A tryptophan, set on a strand close to several lysines, is the most distinctive residue of this site on the abasic site processing protein from Bacillota. The binder is a 64-residue miniprotein. All structures and binding effects described here are computed, and however plausible they seem, none has been measured.

Target sequence: MCGRYSLFFDDEYNRDISEIIKLIKSKYGQIDVKSGEIFPTNTAPVLVEQNSSVTPVPYKWGFPNFRNKGVIINARAETAEEKKTFKDSLLNRRCVIPSTGFYEWDKSKQKYLFNIQGSNALYMAGFYNFFKDEPRFIILTTSANSSVSSIHHRMPVVLEKQQIEDWITDTDKAVSILHNTPPSLIHTSVN

Starting binder: QYEVELPEELWKRLEEAFGVEFKDKKKDLKKLAKNEKNWAEYKEVVEKYQEELGEDLPLPPPKF

Backbone model:
């Protein structure tokens, strides 16, 4: 399960993330996009298809769970195509969640930040839906590859930069990408 | 900032694993999970239940 991610932006360190934030601020004014750790129910930038282009928008993390008062924040890549709650969003409303890495804890409660080596950005696959006109997103998870599995048995579906447009705009390619092995990641111990 | 709603069956498994009865489920679980051995047991119980369900659950975020 991916329940926390990093979103730090600095023009020198992370131009791609900084450009996304600039576009959101220019279009939506001073929306409260948190820098630092992103938690469920926070509003965060995601990339969606609008007017035939990939467009950053500020959406809220988590579908409402109508059986209880909680939220649904992840969907498993292995079964999302079969789940009534997720299928329509997966096929018709895909998004990409830009980040500067995601967090996981091992069995000793040690916190790690995961990134792609040589990259200042980590893009996660997801989808969104509308709940009383409020747009909300979910992050897809998959089985951890060998770069993550010593720490946690699940990881987000991580996209390479060249896959972003295909994930968002092409359903057949998105279904193929959904089941690919994610790229190898590196991790850093965090306080 | 968000509410954690775990299935009743998972609460029952956690109570059995720790040999306790939760009176304030969220507060009691948070207090238990501060200990590393309890954290490891909590993580194992939840992960096993998630694999039985085939779904990821909205769990409380761990503290460092």
């Amino acid at each position: 399960m991916c329940g926390r991610y990093s979103l730090f932006f600095d023009d020198e360190y992370n131009r791609d993330i900084s450009e996304i934030i600039k576009l959101i601020k220019s279009k939506y004014g001073q929306i409260d996009v948190k820098s630092g750790e992103i938690f469920p129910t926070n509003t965060a930038p995601v990339l969606v298809e609008q007017n035939s282009s990939v467009t950053p928008v500020p959406y809220k993390w988590g579908f409402p769970n109508f059986r209880n008062k909680g939220v649904i924040i992840n969907a498993r890549a292995e079964t999302a195509e079969e789940k009534k709650t997720f299928k329509d969003s997966l096929l018709n409303r895909r998004c990409v969640i830009p980040s500067t890495g995601f967090y996981e804890w091992d069995k000793s409660k040690q916190k790690y930040l995961f990134n792609i080596q040589g990259s200042n950005a980590l893009y996660m696959a997801g989808f969104y839906n509308f709940f009383k006109d409020e747009p909300r997103f979910i992050i897809l998870t998959t089985s951890a590859n060998s770069s993550v599995s010593s720490i946690h048995h699940r990881m987000p579906v991580v996209l390479e930069k060249q896959q972003i447009e295909d994930w968002i705009t092409d359903t057949d390619k998105a279904v193929s990408i959904l089941h690919n092995t994610p790229p190898s990641l590196i991790h850093t111990s965090v306080n | 900032q968000y509410e954690v709603e775990l299935p009743e069956e998972l609460w029952k498994r956690l109570e059995e694993a720790f040999g306790v009865e939760f009176k304030d489920k969220k507060k009691d679980l948070k207090k238990l999970a501060k200990n590393e051995k309890n954290w490891a047991e909590y993580k194992e119980v939840v992960e096993k239940y998630q694999e039985e369900l085939g779904e990821d659950l909205p769990l409380p975020p761990p503290k460092f």

What happens when Pro61Ile changes a loop near the binder's C-terminus?

Prediction: The variant is less likely to bind than the starting design, which remains the current lead. The model cannot place either one reliably on the target, so contacts offer no explanation.

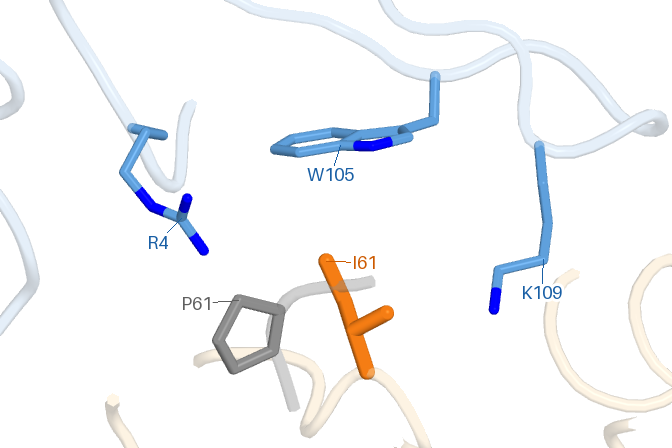
Pro61Ile near target Arg4, Trp105 and Lys109, with the old side chain gray, the new one orange and target residues blue, as in all the close-ups. In every panel, a dashed line is a polar contact in that particular model; the discussion ignores those that don't recur across predictions.

How does Trp39Asp/Glu47Arg, in the binder's third helix, fare?

Prediction: Binding becomes less likely, by the model, and the pair is dropped. An aromatic ring gives way to a small acid and a charge is reversed, but with the pose still uncertain, neither can be singled out.

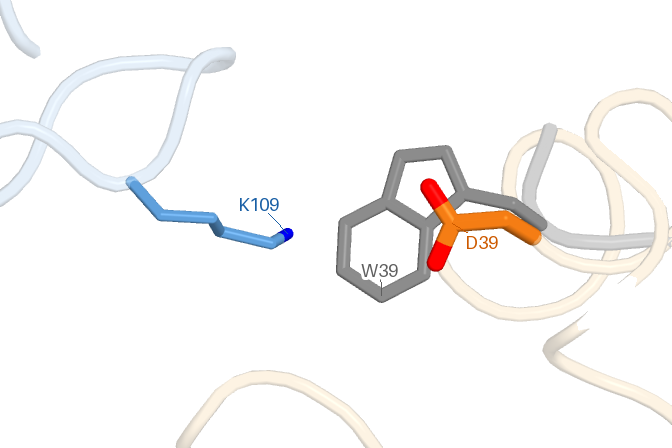
Trp39Asp near target Lys109, with the old binder laid onto the new pose.

What does Lys63Asp do in the binder's tail?

Prediction: This variant is more likely to bind and becomes the current lead. A credible pose emerges, with Asp63 forming a salt bridge to target Arg4. The new pairing may help, as may simply removing a positive charge from beside an arginine.

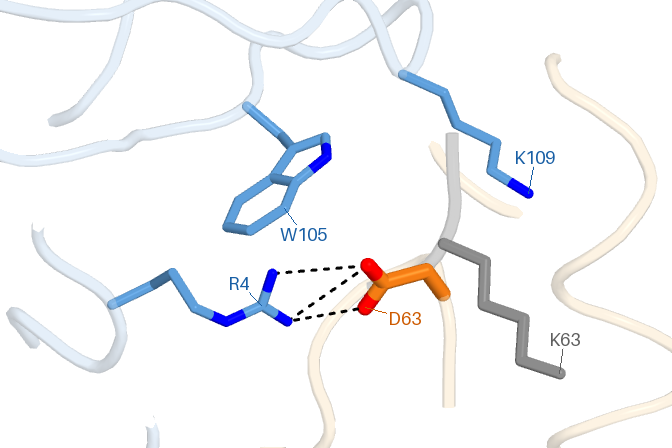
Lys63Asp with target Arg4, Trp105 and Lys109.

And Gln50Asn, in the third helix?

Prediction: The model finds it less likely to bind, so Gln50 stays. The glutamine only grazes target Arg76 and His153, and the shorter asparagine grazes Met1 and Arg76. Elsewhere, binder Val4, Trp39 and Glu47 gain contacts, but binder Asp56 loses its salt bridge to Arg76, which may outweigh them.

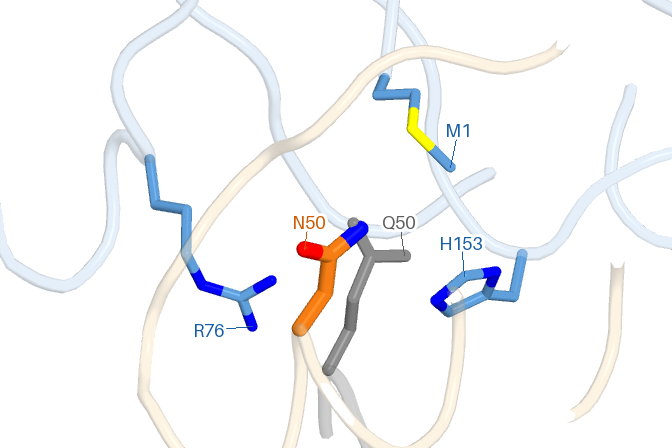
Gln50Asn with target Met1, Arg76 and His153.

What comes of Glu36Gln/Asp56Ser, which neutralizes acids in the third helix and the following loop?

Prediction: The variant is far less likely to bind and is discarded. In the current lead, Glu36 rests against target Ser108. Asp56 lies against Met1, Asn74 and Arg76, forms salt bridges with Arg76 and Arg154, and hydrogen-bonds to Thr141. The variant has no dependable pose. Losing the well-connected aspartate is the likelier cause, though the replacements are not separated.

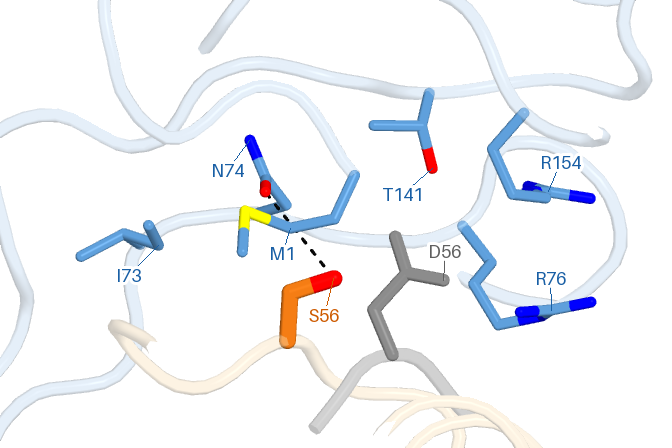
Asp56Ser with target Met1, Ile73, Asn74, Arg76, Thr141 and Arg154.

Where does Asp56Lys/Pro62Leu lead?

Prediction: To a design far less likely to bind, so the current lead stands. The model again settles on no pose. Lysine would bring a positive charge to the arginines that Asp56 pairs with, while leucine replaces a proline nestled against target Trp105 and Lys109. Either could contribute.

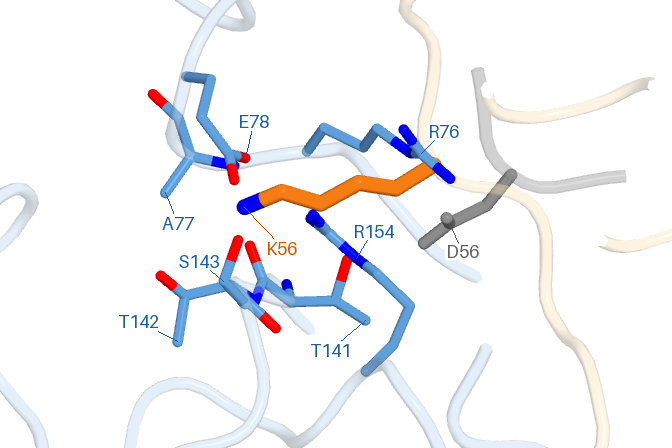
Asp56Lys, laid onto the earlier pose, with target residues including Arg76, Thr141 and Arg154.

What if Glu47Asp shortens an acid in the third helix?

Prediction: Binding is more likely, by the model, and Asp47 is carried forward. Glu47 hydrogen-bonds to target His152 and leans on His153, whereas Asp47 keeps only the His153 contact. Meanwhile the backbone of binder Pro62 gains a hydrogen bond to target Lys109. The shorter side chain may let the binder seat better, since the local contacts alone do not explain the gain.

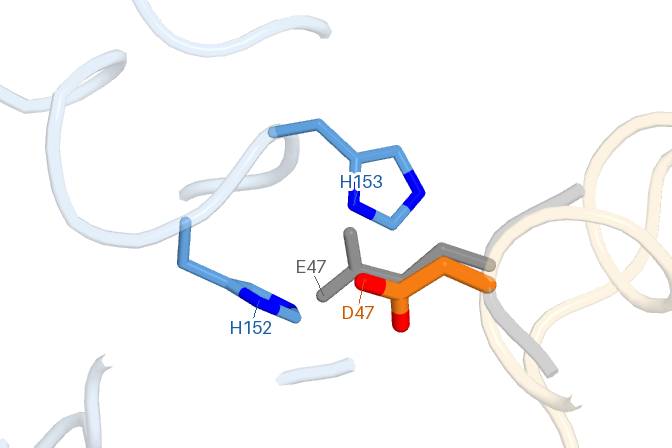
Glu47Asp with target His152 and His153.

How does Lys43Arg/Pro61Ile compare?

Prediction: It is less likely to bind than the current lead and is set aside. Lys43 lies along target Asp106 and Lys107 and hydrogen-bonds to His152. Arg43 keeps that bond and reaches the Trp105 backbone, but gives up the packing. Ile61 meets Trp105, where Pro61 only brushed Arg4.

The pose shifts, and binder Ala40 loses touch with Lys107, as does Pro62 with its bond to Lys109. An unfavorable approach of binder Asp63 to target Glu37 also disappears, evidently without making up the difference.

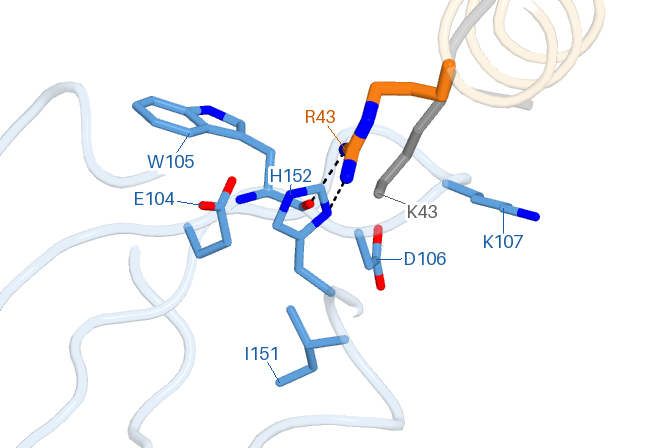
Lys43Arg with target residues including Trp105, Asp106, Lys107 and His152.

What about Glu51Asp, further along the same helix?

Prediction: The variant is about as likely to bind, and Glu51 stays. Both acids form a salt bridge with target Arg76 and a hydrogen bond with His153, so either length seems to serve, although aspartate no longer packs against the histidine. Binder Glu5 gains contact with target Lys69, while binder Tyr2 leaves Thr41 and Asp56 loses its bridge to Arg154.

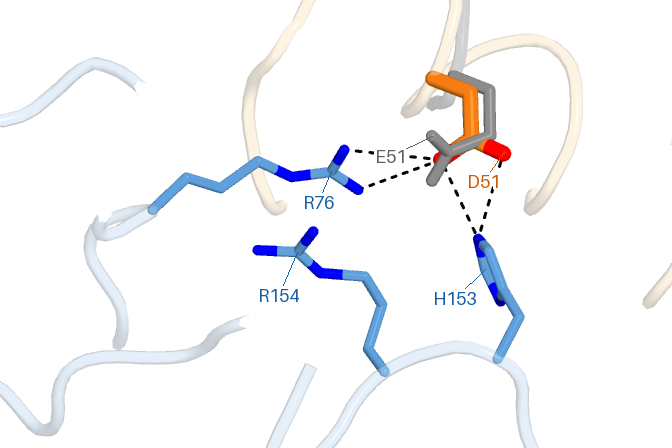
Glu51Asp with target Arg76, His153 and Arg154.

What follows from Lys43Ala/Glu51Thr/Asp56Ser?

Prediction: The modelled chance of binding falls sharply, and none of these replacements is kept. The binder adopts a different pose. Ala43 lacks the lysine's contacts and merely skims target Met1, and Thr51 only skims Arg76 and His153. Ser56 finds the Asn74 backbone and Phe86 but cannot form salt bridges. Removing both acids that pair with Arg76 plausibly accounts for much of the loss.

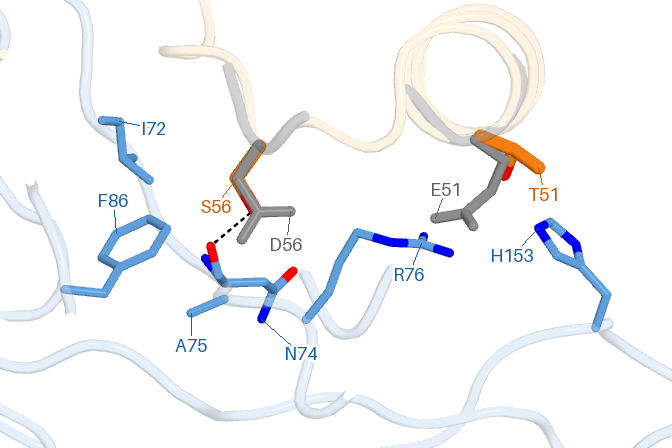
Asp56Ser and Glu51Thr with target residues including Asn74, Arg76, Phe86 and His153, the old binder laid onto the new pose.

What is the effect of Asn38Phe/Glu55Phe/Pro58Ala, spanning the third helix and the loop after it?

Prediction: This variant is far more likely to bind and takes over as the current lead. Position 38 makes no lasting target contact before or after. Glu55 forms a salt bridge with target Lys83, while Phe55 instead settles against the hydrophobic Ile72 and Phe86. Pro58 hardly reaches target Val71, but Ala58 sits against Pro40 and makes a backbone-to-backbone hydrogen bond with Val71. Unlike proline, alanine has a backbone NH to offer a strand.

As the pose shifts, binder Tyr2 moves from target Thr41 to Phe39, and binder Glu5 moves from Asn68 to Lys69 and bonds to the Gly70 backbone. Binder Ala33 loses a backbone bond to Lys109. Hydrophobic burial and backbone pairing are both plausible causes, but no replacement is tested alone.

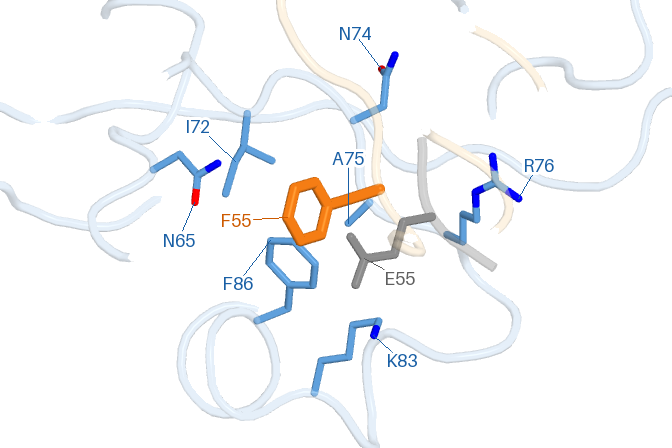
Glu55Phe with target residues including Ile72, Lys83 and Phe86.

What does Tyr2Asn do at the binder's N-terminus?

Prediction: The likelihood of binding is essentially unchanged, and Tyr2 is retained. Its ring lies against target Phe39 and Pro40, whereas asparagine holds no steady contact. Binder Pro62 gains packing with Lys109. The tyrosine's contact therefore appears dispensable.

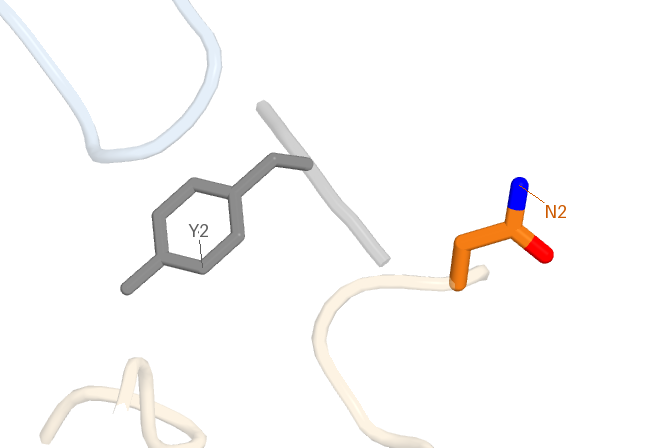
Tyr2Asn, with the old binder laid onto the new pose and no target residue close enough to draw.

And Trp39Gln, in the third helix?

Prediction: By the model, this variant is less likely to bind, so the tryptophan remains. Binder Trp39 fits against target Trp105, Lys107 and Lys109 and hydrogen-bonds to the Asp106 backbone. Glutamine keeps only the Lys109 contact. A broad ring probably suits this patch because it can cover both the target's tryptophan and the hydrocarbon stems of the lysines.

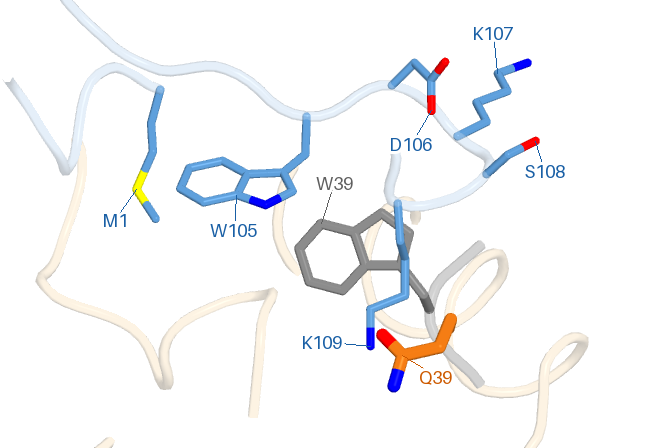
Trp39Gln with target residues including Trp105, Asp106, Lys107 and Lys109.

How does Ala33Leu/Gln50Asn, in the second and third helices, turn out?

Prediction: The pair makes binding more likely, and both replacements join the current lead. Ala33 has no stable target contact, while Leu33 hydrogen-bonds to Lys109 through its backbone. Position 50 just brushes Met1 and Arg76 either way. Binder Glu36 gains contact with target Ser108, binder Glu44 forms a salt bridge with Lys107, and binder Leu57 meets Gly70. Gln50Asn alone was unfavorable earlier, but in a different background, so the credit cannot safely go to leucine.

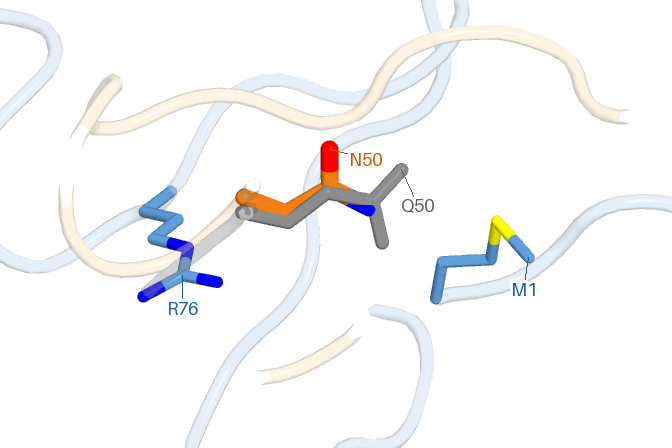
Gln50Asn with target Met1 and Arg76.

What does Glu51Asp/Asp63Phe bring?

Prediction: The variant is neither more nor less likely to bind, and the current lead is kept. Glu51 by now only grazes target Arg76, and Asp51 restores a salt bridge there. Phe63 makes no steady contact, giving up the aspartate's bridges to Arg4 and Lys111 but also its repulsion with Glu37. Binder Val4 gains contact with Val71, while Glu5 and Pro62 lose their backbone bonds to Gly70 and Lys109. Gains and losses may cancel.

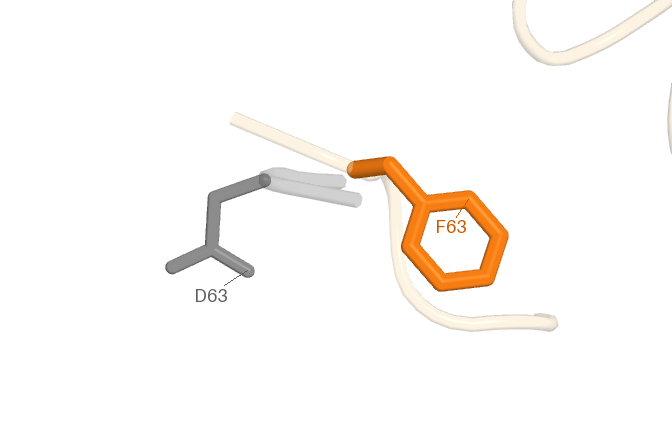
Asp63Phe, with the old binder laid onto the new pose and no target residue close enough to draw.

Which design comes out best overall?

The one carrying Ala33Leu/Asn38Phe/Glu47Asp/Gln50Asn/Glu55Phe/Pro58Ala/Lys63Asp. By the model, it is far more likely to bind than the start, and its interface is predicted with confidence.

Final binder: QYEVELPEELWKRLEEAFGVEFKDKKKDLKKLLKNEKFWAEYKEVVDKYNEELGFDLALPPPDF

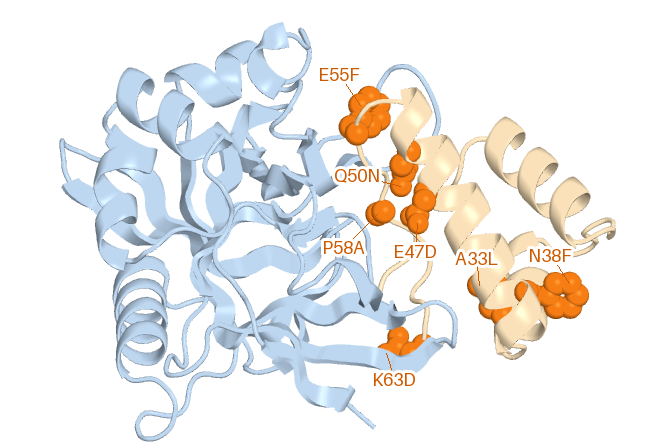
The whole final complex, with the target pale blue, the binder pale orange and the side chains that differ from the start as orange spheres.

What does this target want from a binder?

The predictions favor a loop that runs along the target strand from Val71 to Asn74, with a hydrophobic ring at binder position 55 against Ile72 and Phe86, an acid at 56 facing Arg76, and alanine at 58 for backbone pairing. This evidence comes from combined replacements. On the third helix they favor tryptophan at 39 against target Trp105, lysine at 43 by Asp106 and His152, and a short acid at 47 beside His153. In the tail, prolines at 61 and 62 and aspartate at 63 serve well, though the aspartate may be replaceable. Binder position 2 appears tolerant, and 51 accepts either acid.

The modelled results argue against lysine at 63, a small or polar substitute for Trp39, and isoleucine at 61. Above all, they warn against losing the acid at 56, since every variant without it is far less likely to bind.